Mutating a nanobody against a conserved cytosolic protein from Lactobacillaceae

Target sequence, possibly a single domain of the protein: MNNYSYPIFPDWSKEELMDMMALYNAVESAYEDANGVNAEKVVKLYNRFREINPAKMEQKQIDRDFQNISDYSIYKTFQAATKAKTKNIRM

Starting nanobody (VHH), numbered sequentially rather than by an antibody scheme: QVQLQESGGGLVQAGGSLRLSCAVSGISSRYISVYWYRQAPGKQRELVAIILMAGIIYYADSAKGRFTISRDNTKNTVYLQMDNLKPEDTAVYYCNAQRGDSEYWGQGTQVTVSS

This is the structural model for those sequences.
């Protein structure tokens, strides 16, 4: 049994892992929580995601892999957050 | 309104097993991500394992190969199965739930592993 569940990469430091987990949790909440999730938080976490994974190919692979498991889109959640007219967004 | 209650801790000899439970009330466990942490006396709290809503799982190095996190939504409970326990696993174990912008903590359950 691997100690990693896809999409989690062994190259991430502990801090990077926690930031990526926070992003995944925020995206899941945007889709599943009736109250949605704070838009500024999503933007901050997405920007951090791009810092952690600077290659666009890696960013697209992560979004694709996450969506295959969860059915949620990181990128569409980020897009909604950037266009938000309210404090919270829902997907 | 959302509450978490850990249970299943206790005293066990090295090499033994315990199953910790994080019972969730006030919300269905399918709509939260659950993090297990532990804190030994005089040490900083450390992450042990994570299970996200979609079932994505992470284990810290200290837990790899010995601990298994799982969710039973019919019982509204998240479990941490701990096998091959070592004295260094002695700590208070906490479950933490993440939901939207909210965070909830249980009270903790003591695990003591004797040599």
């Amino acid at each position: 049994m691997n100690n990693y569940s896809y999409p989690i990469f062994p190259d991430w430091s502990k801090e990077e892992l926690m930031d990526m987990m926070a992003l995944y949790n925020a995206v899941e909440s945007a889709y599943e929580d009736a109250n949605g999730v704070n838009a500024e938080k999503v933007v901050k976490l997405y920007n951090r995601f791009r810092e952690i994974n600077p290659a666009k190919m890696e960013q697209k692979q992560i979004d694709r892999d996450f969506q295959n498991i969860s059915d949620y889109s990181i990128y569409k959640t980020f897009q909604a957050a950037t266009k938000a007219k309210t404090k919270n967004i829902r997907m | 309104q959302v509450q978490l209650q850990e249970s299943g801790g206790g005293l066990v000899q090295a090499g033994g097993s315990l199953r910790l439970s994080c019972a969730v009330s006030g919300i269905s466990s399918r709509y939260i991500s659950v993090y297990w942490y532990r804190q030994a006396p005089g040490k900083q709290r450390e992450l042990v394992a994570i299970i996200l809503m979609a079932g994505i799982i992470y284990y810290a190095d200290s837990a790899k190969g010995r601990f298994t996190i799982s969710r039973d939504n019919t019982k509204n409970t998240v479990y941490l199965q701990m096998d091959n326990l070592k004295p260094e696993d002695t700590a208070v174990y906490y479950c933490n739930a993440q939901r939207g912008d909210s965070e909830y903590w249980g009270q903790g359950t003591q695990v003591t592993v004797s040599s």

The site was largely helical. The binder's CDR1 and CDR2 covered a hydrophobic patch around target I8, M18, M21 and F66, along with the polar N25 and E28. CDR3 reached target S29, D33, N38 and K41.

All structures and effects on binding described here were computed, not measured. Each mutant was made from, and compared with, the incumbent, the best design up to that point.

1. When I to F at position 32, Q to Y at 98 and D to N at 101 went into the binder, predicted affinity rose sharply. In CDR3, Y98 packed against target N25, which glutamine had only grazed. N101 gave up a salt bridge to target K41 but kept the hydrogen bond to the N38 backbone, bonded to N88 and rested against V37 and N38. Position 32, in CDR1, made no lasting contact either way. All three mutations were carried forward, their separate shares unresolved.

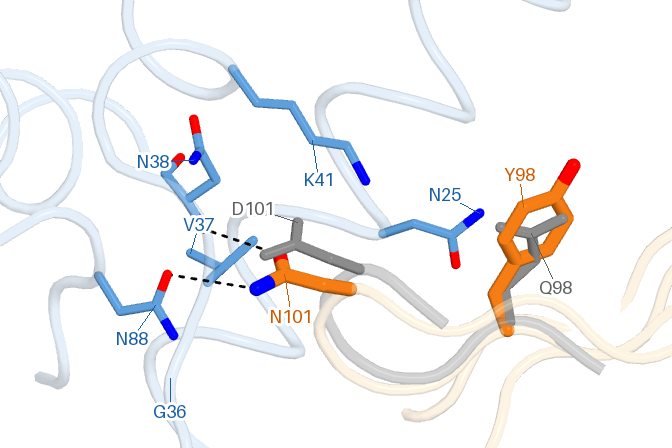
Positions 98 (Q to Y) and 101 (D to N) near target N25, V37, N38, K41 and N88, with old side chains gray, new ones orange and target residues blue. Throughout, dashed lines are the polar contacts of just the one model drawn; a bond that most other predictions lack is treated as absent in the text.

2. With Y to L at position 58 and N to Y at 101, the binder was predicted to rank far below the incumbent. No reliable complex emerged. The mutations removed a CDR2 ring lying on target I8 and L17 and enlarged a compact hydrogen-bonding residue beside N38. Either could have been responsible.

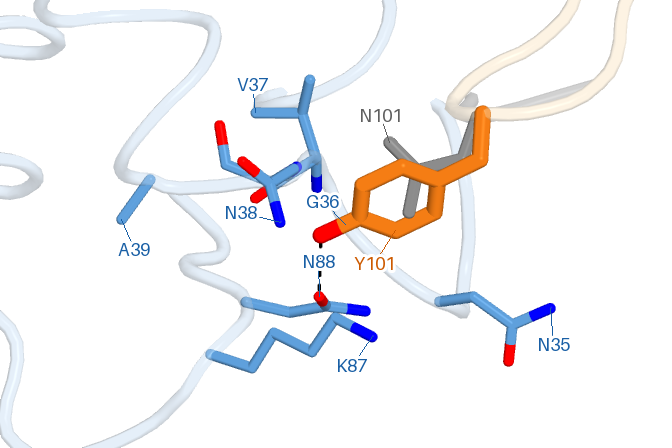
N to Y at position 101, near target V37, N38 and N88.

3. Once S to T at position 33 was in the sequence, computed affinity was much lower. This CDR1 residue kept its hydrogen bonds to target N25 and E28 and added packing on N25, so the contacts did not explain the drop. The extra methyl group may have crowded a tight spot.

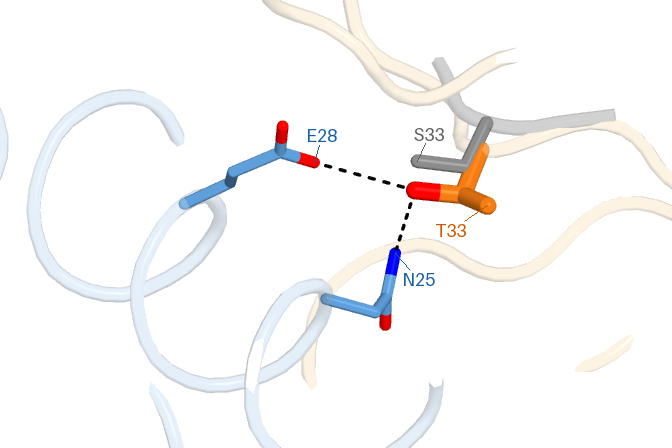
S to T at position 33, beside target N25 and E28.

4. All told, the mutant with S to A at position 33, I to V at 50 and Y to H at 98 was expected to bind far more weakly. Lacking a hydroxyl, A33 could not bond to target N25 and E28, and merely packed on N25. V50 still met target M21, but H98 scarcely reached N25, and binder I56 lost target I8. These losses may have added up.

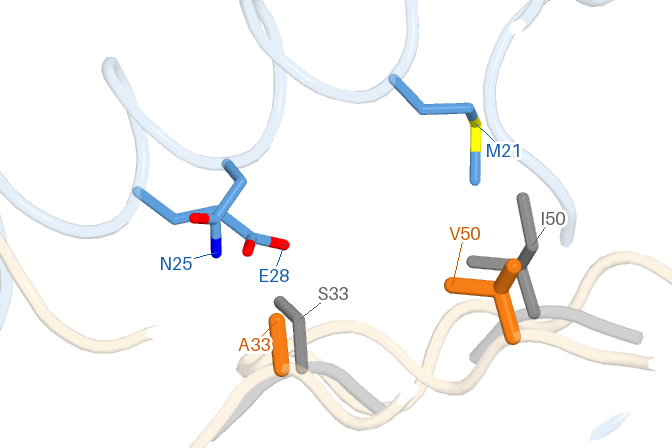
S to A at position 33 and I to V at 50, with target M21, N25 and E28.

5. Predicted affinity after G to L at position 100 stood far below the incumbent's. The CDR3 glycine had bonded through its backbone to target S29 and D33, whereas the mutant found no convincing binding mode. Such a close approach probably left no room for a side chain.

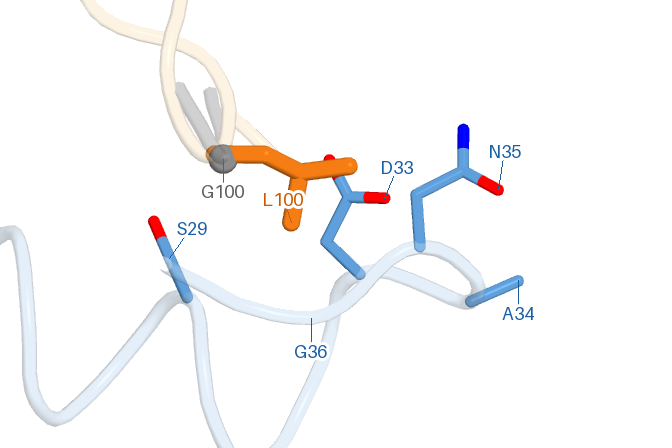
G to L at position 100, overlaid on the earlier design's pose near target S29 and D33.

6. Putting in Y to Q at position 59 and G to N at 100 made modelled affinity fall steeply. The complex could not be placed with confidence. Since binder Y59 had no stable target contact, losing the glycine again seemed the likelier cause, although it was not isolated here.

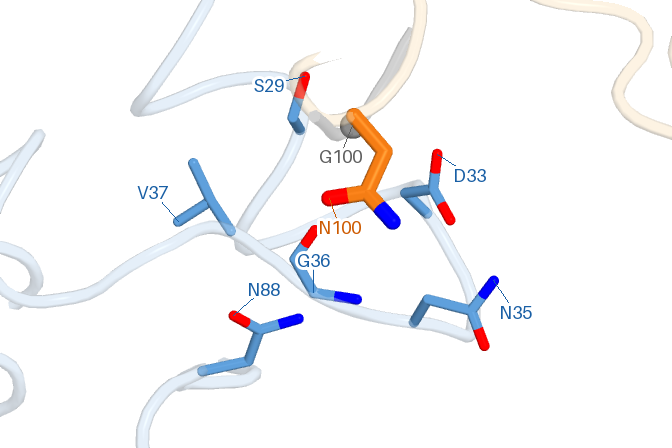
G to N at position 100, near target S29, D33 and G36.

7. With Y to I at position 31, the binder was predicted to rank above the incumbent. The contacts offered no reason: the CDR1 tyrosine had packed on target E32, isoleucine made no persistent contact, and binder G100 lost its bond to target D33. This mutant became the incumbent.

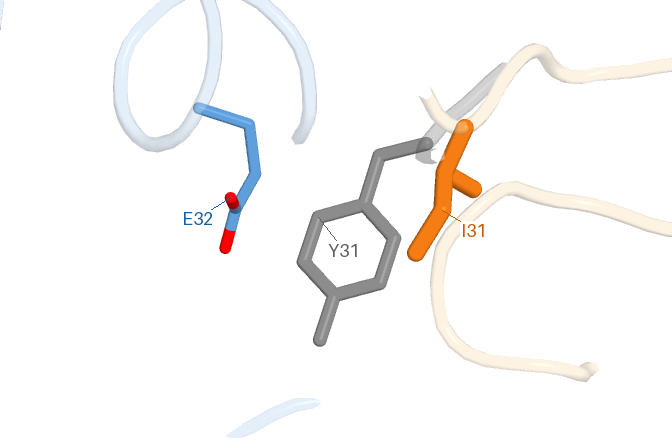
Y to I at position 31, beside target E32.

8. Once L to I at position 52 and I to L at 57 were in CDR2, expected affinity was much lower. No dependable pose was found. L52 had sat against target M21 and Y24, while I57 only brushed I8. Moving the branch point at 52 may have spoiled a close fit, but the pair was not separated.

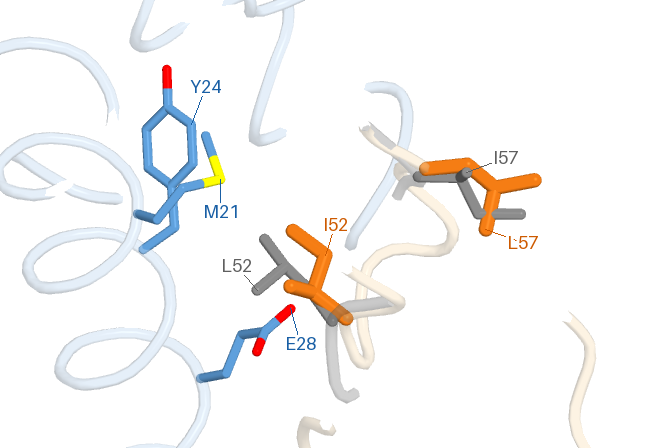
L to I at position 52 and I to L at 57, overlaid on the earlier pose with target M21, Y24 and E28.

9. The mutant with Y to H at position 35 was predicted to bind far more weakly. The CDR1 tyrosine had covered target M18 and M21. Histidine made only glancing contact with M18, and binder L52 lost M21 as well. Methionines pack well against aromatic faces, and the smaller, more polar ring was probably a poor substitute.

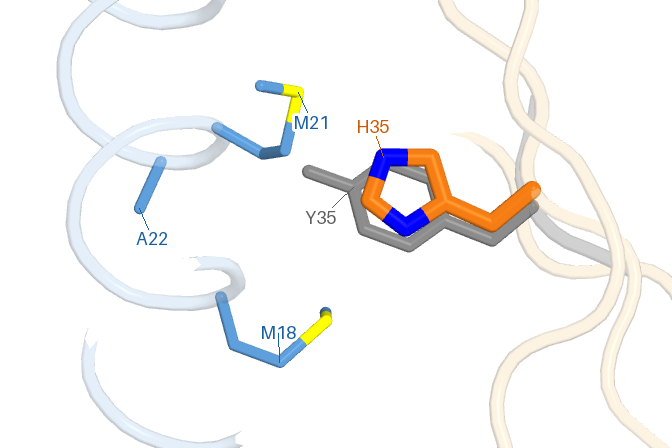
Y to H at position 35, with target M18, M21 and A22.

10. Computed affinity after L to V at position 52 and Y to I at 58 stood far below the incumbent's. The binding geometry became uncertain. Both side chains stayed hydrophobic but shrank, plausibly leaving gaps over target M21 and Y24 and over I8 and L17.

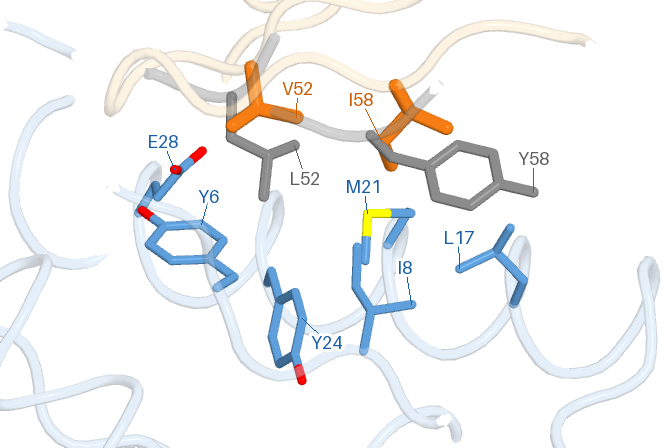
L to V at position 52 and Y to I at 58, with target I8, L17, M21 and Y24.

11. When S to Y at position 33, L to R at 52 and Y to W at 58 went in, predicted affinity plunged. No credible pose resulted. All three added bulk at existing contacts, and arginine brought charge to where leucine had met target M21 and Y24. No single mutation could be blamed.

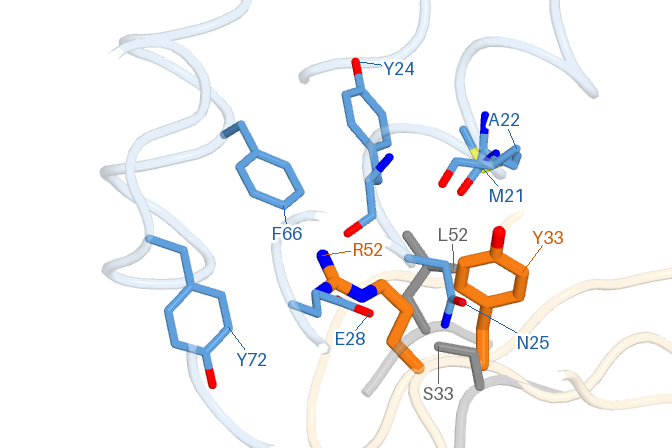
S to Y at position 33 and L to R at 52, overlaid on the earlier pose near target M21, Y24, N25 and E28.

12. With G to R at position 100, the binder was expected to rank far below the incumbent. Glycine's backbone bond to target S29 gave way to an unsettled complex, despite the acidic E32 and D33 nearby. Hydrophobic, polar and charged replacements had now fared alike, suggesting a need for glycine's small size or backbone flexibility.

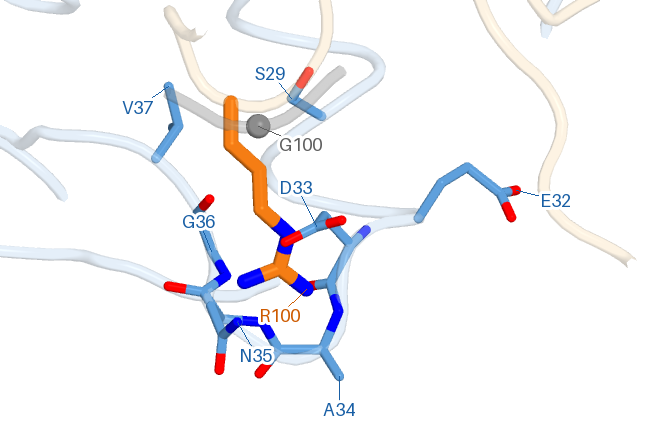
G to R at position 100, overlaid on the earlier pose near target S29, E32 and D33.

13. Once I to F at position 56 was in place, modelled affinity was much lower. This CDR2 isoleucine had nestled against target I8, F66 and I69. Phenylalanine kept I8 but traded the others for S5, Y6 and M21, as though the rigid ring could not fit the original recess.

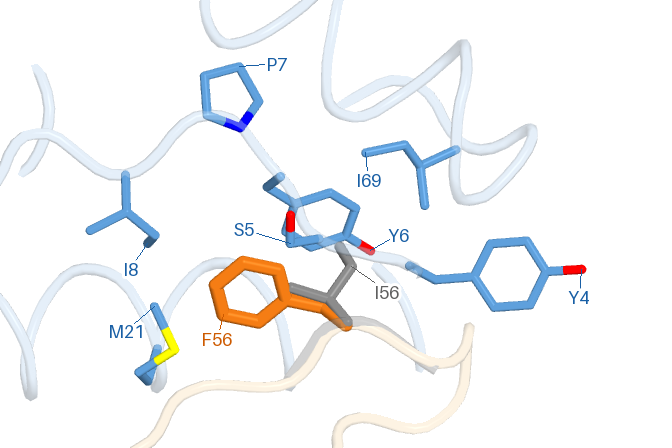
I to F at position 56, among target S5, Y6, I8, M21 and I69.

14. Overall, the mutant with Y to A at position 98 was predicted to bind more weakly. Alanine hardly reached target N25, and new packing there by binder S33 evidently did not compensate. This single mutation supported a role for the tyrosine's broad face against N25.

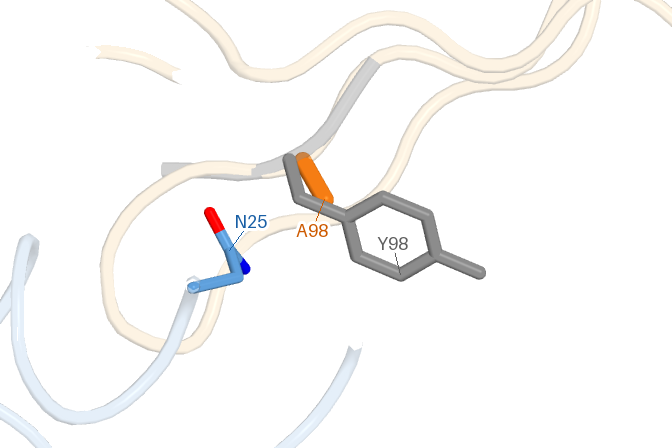
Y to A at position 98, beside target N25.

15. Expected affinity after Y to Q at position 98 and N to D at 101, both starting residues, stood below the incumbent's. Q98 hydrogen-bonded to target N25 instead of packing on it. D101 kept the bonds to target N88 and the N38 backbone but lost the packing on V37 and N38. Close packing seemed to count for more than the added polar bond.

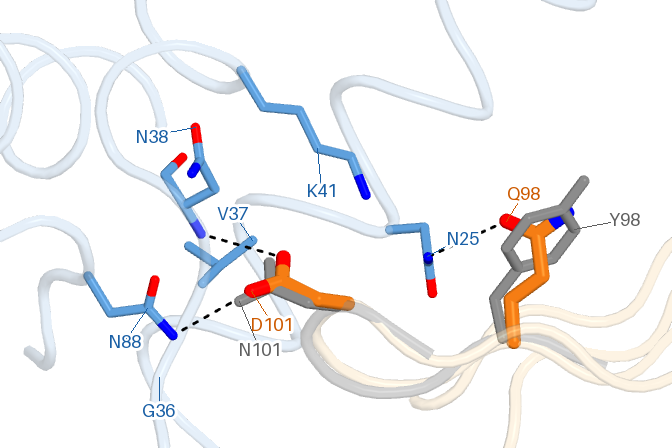
Y to Q at position 98 and N to D at 101, with target N25, V37, N38 and N88.

16. Introducing S to L at position 33 and I to G at 50 cut predicted affinity sharply. L33 packed on target N25 without serine's hydrogen bonds, and G50 all but abandoned M21. Binder F32 and L52 gained contacts, while Y58, Y98 and R99 lost some, suggesting a shifted, poorer fit.

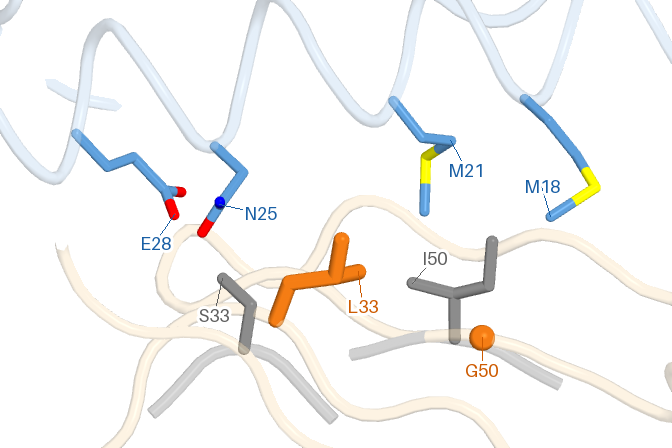
S to L at position 33 and I to G at 50, with target M18, M21, N25 and E28.

17. With S to A at position 28 and G to S at 55, the binder was predicted to rank above the incumbent. Position 28, in CDR1, remained free of lasting contacts. In CDR2, S55 lightly touched target Y6, while binder I56 gained packing on Y6 and I57 a backbone hydrogen bond to it. The loop may have settled better, though neither mutation was tested alone. Both were kept.

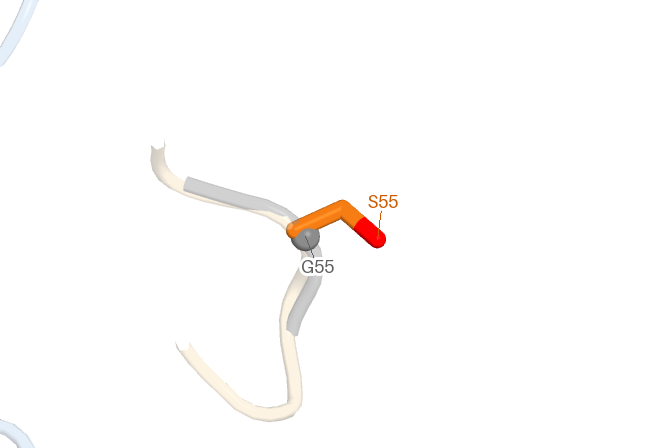
G to S at position 55, with no target residue close enough to be drawn.

18. Once S to T at position 33, Y to T at 35 and Y to Q at 98 were in the sequence, computed affinity was much lower. The complex had no trustworthy pose. The mutant repeated a costly threonine beside target N25 and E28 and removed the rings over M18, M21 and N25, so all three may have contributed.

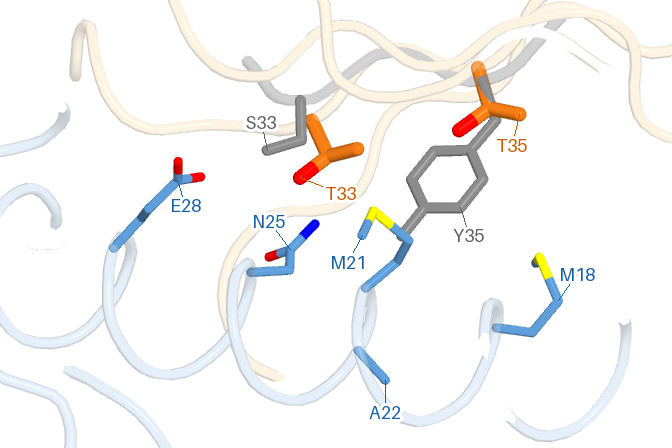
S to T at position 33 and Y to T at 35, overlaid on the earlier pose with target M18, M21, N25 and E28.

Mutant 17 was the best overall, with a confidently modelled interface and predicted binding far stronger than the starting design's. It carried A28, I31, F32, S55, Y98 and N101.

Final sequence: QVQLQESGGGLVQAGGSLRLSCAVSGIASRIFSVYWYRQAPGKQRELVAIILMASIIYYADSAKGRFTISRDNTKNTVYLQMDNLKPEDTAVYYCNAYRGNSEYWGQGTQVTVSS

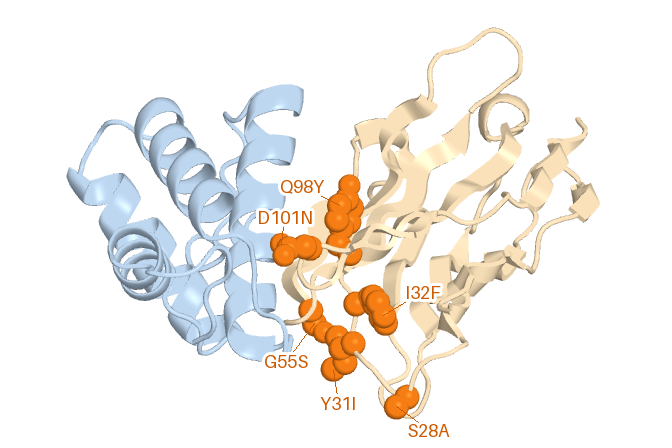
The final complex, with the target pale blue, the binder pale orange and side chains that differ from the start as orange spheres.

Against the target's hydrophobic patch, the predictions favored closely fitted side chains: binder Y35 over M18 and M21, and I56 against Y6, I8, F66 and I69. Binder I50 and L52 on target M21, and Y58 on I8 and L17, completed this surface, although they were only mutated in combinations.

On the polar side, they favored a small hydroxyl, binder S33, bonding to target N25 and E28, an aromatic Y98 against N25, and glycine at 100 beside S29. The neutral amide of binder N101 appeared to suit target V37, N38 and N88, but was never isolated. The backbones of binder M53 and A54 bonded to target E28, and R99 formed a salt bridge with D33; these three positions went untested.

The changes to avoid, by these predictions, were any replacement of binder S33 or G100, smaller residues at 35 or 98, and a ring at 56. Even conservative swaps could be costly, and preserved or added contacts did not guarantee better predicted binding.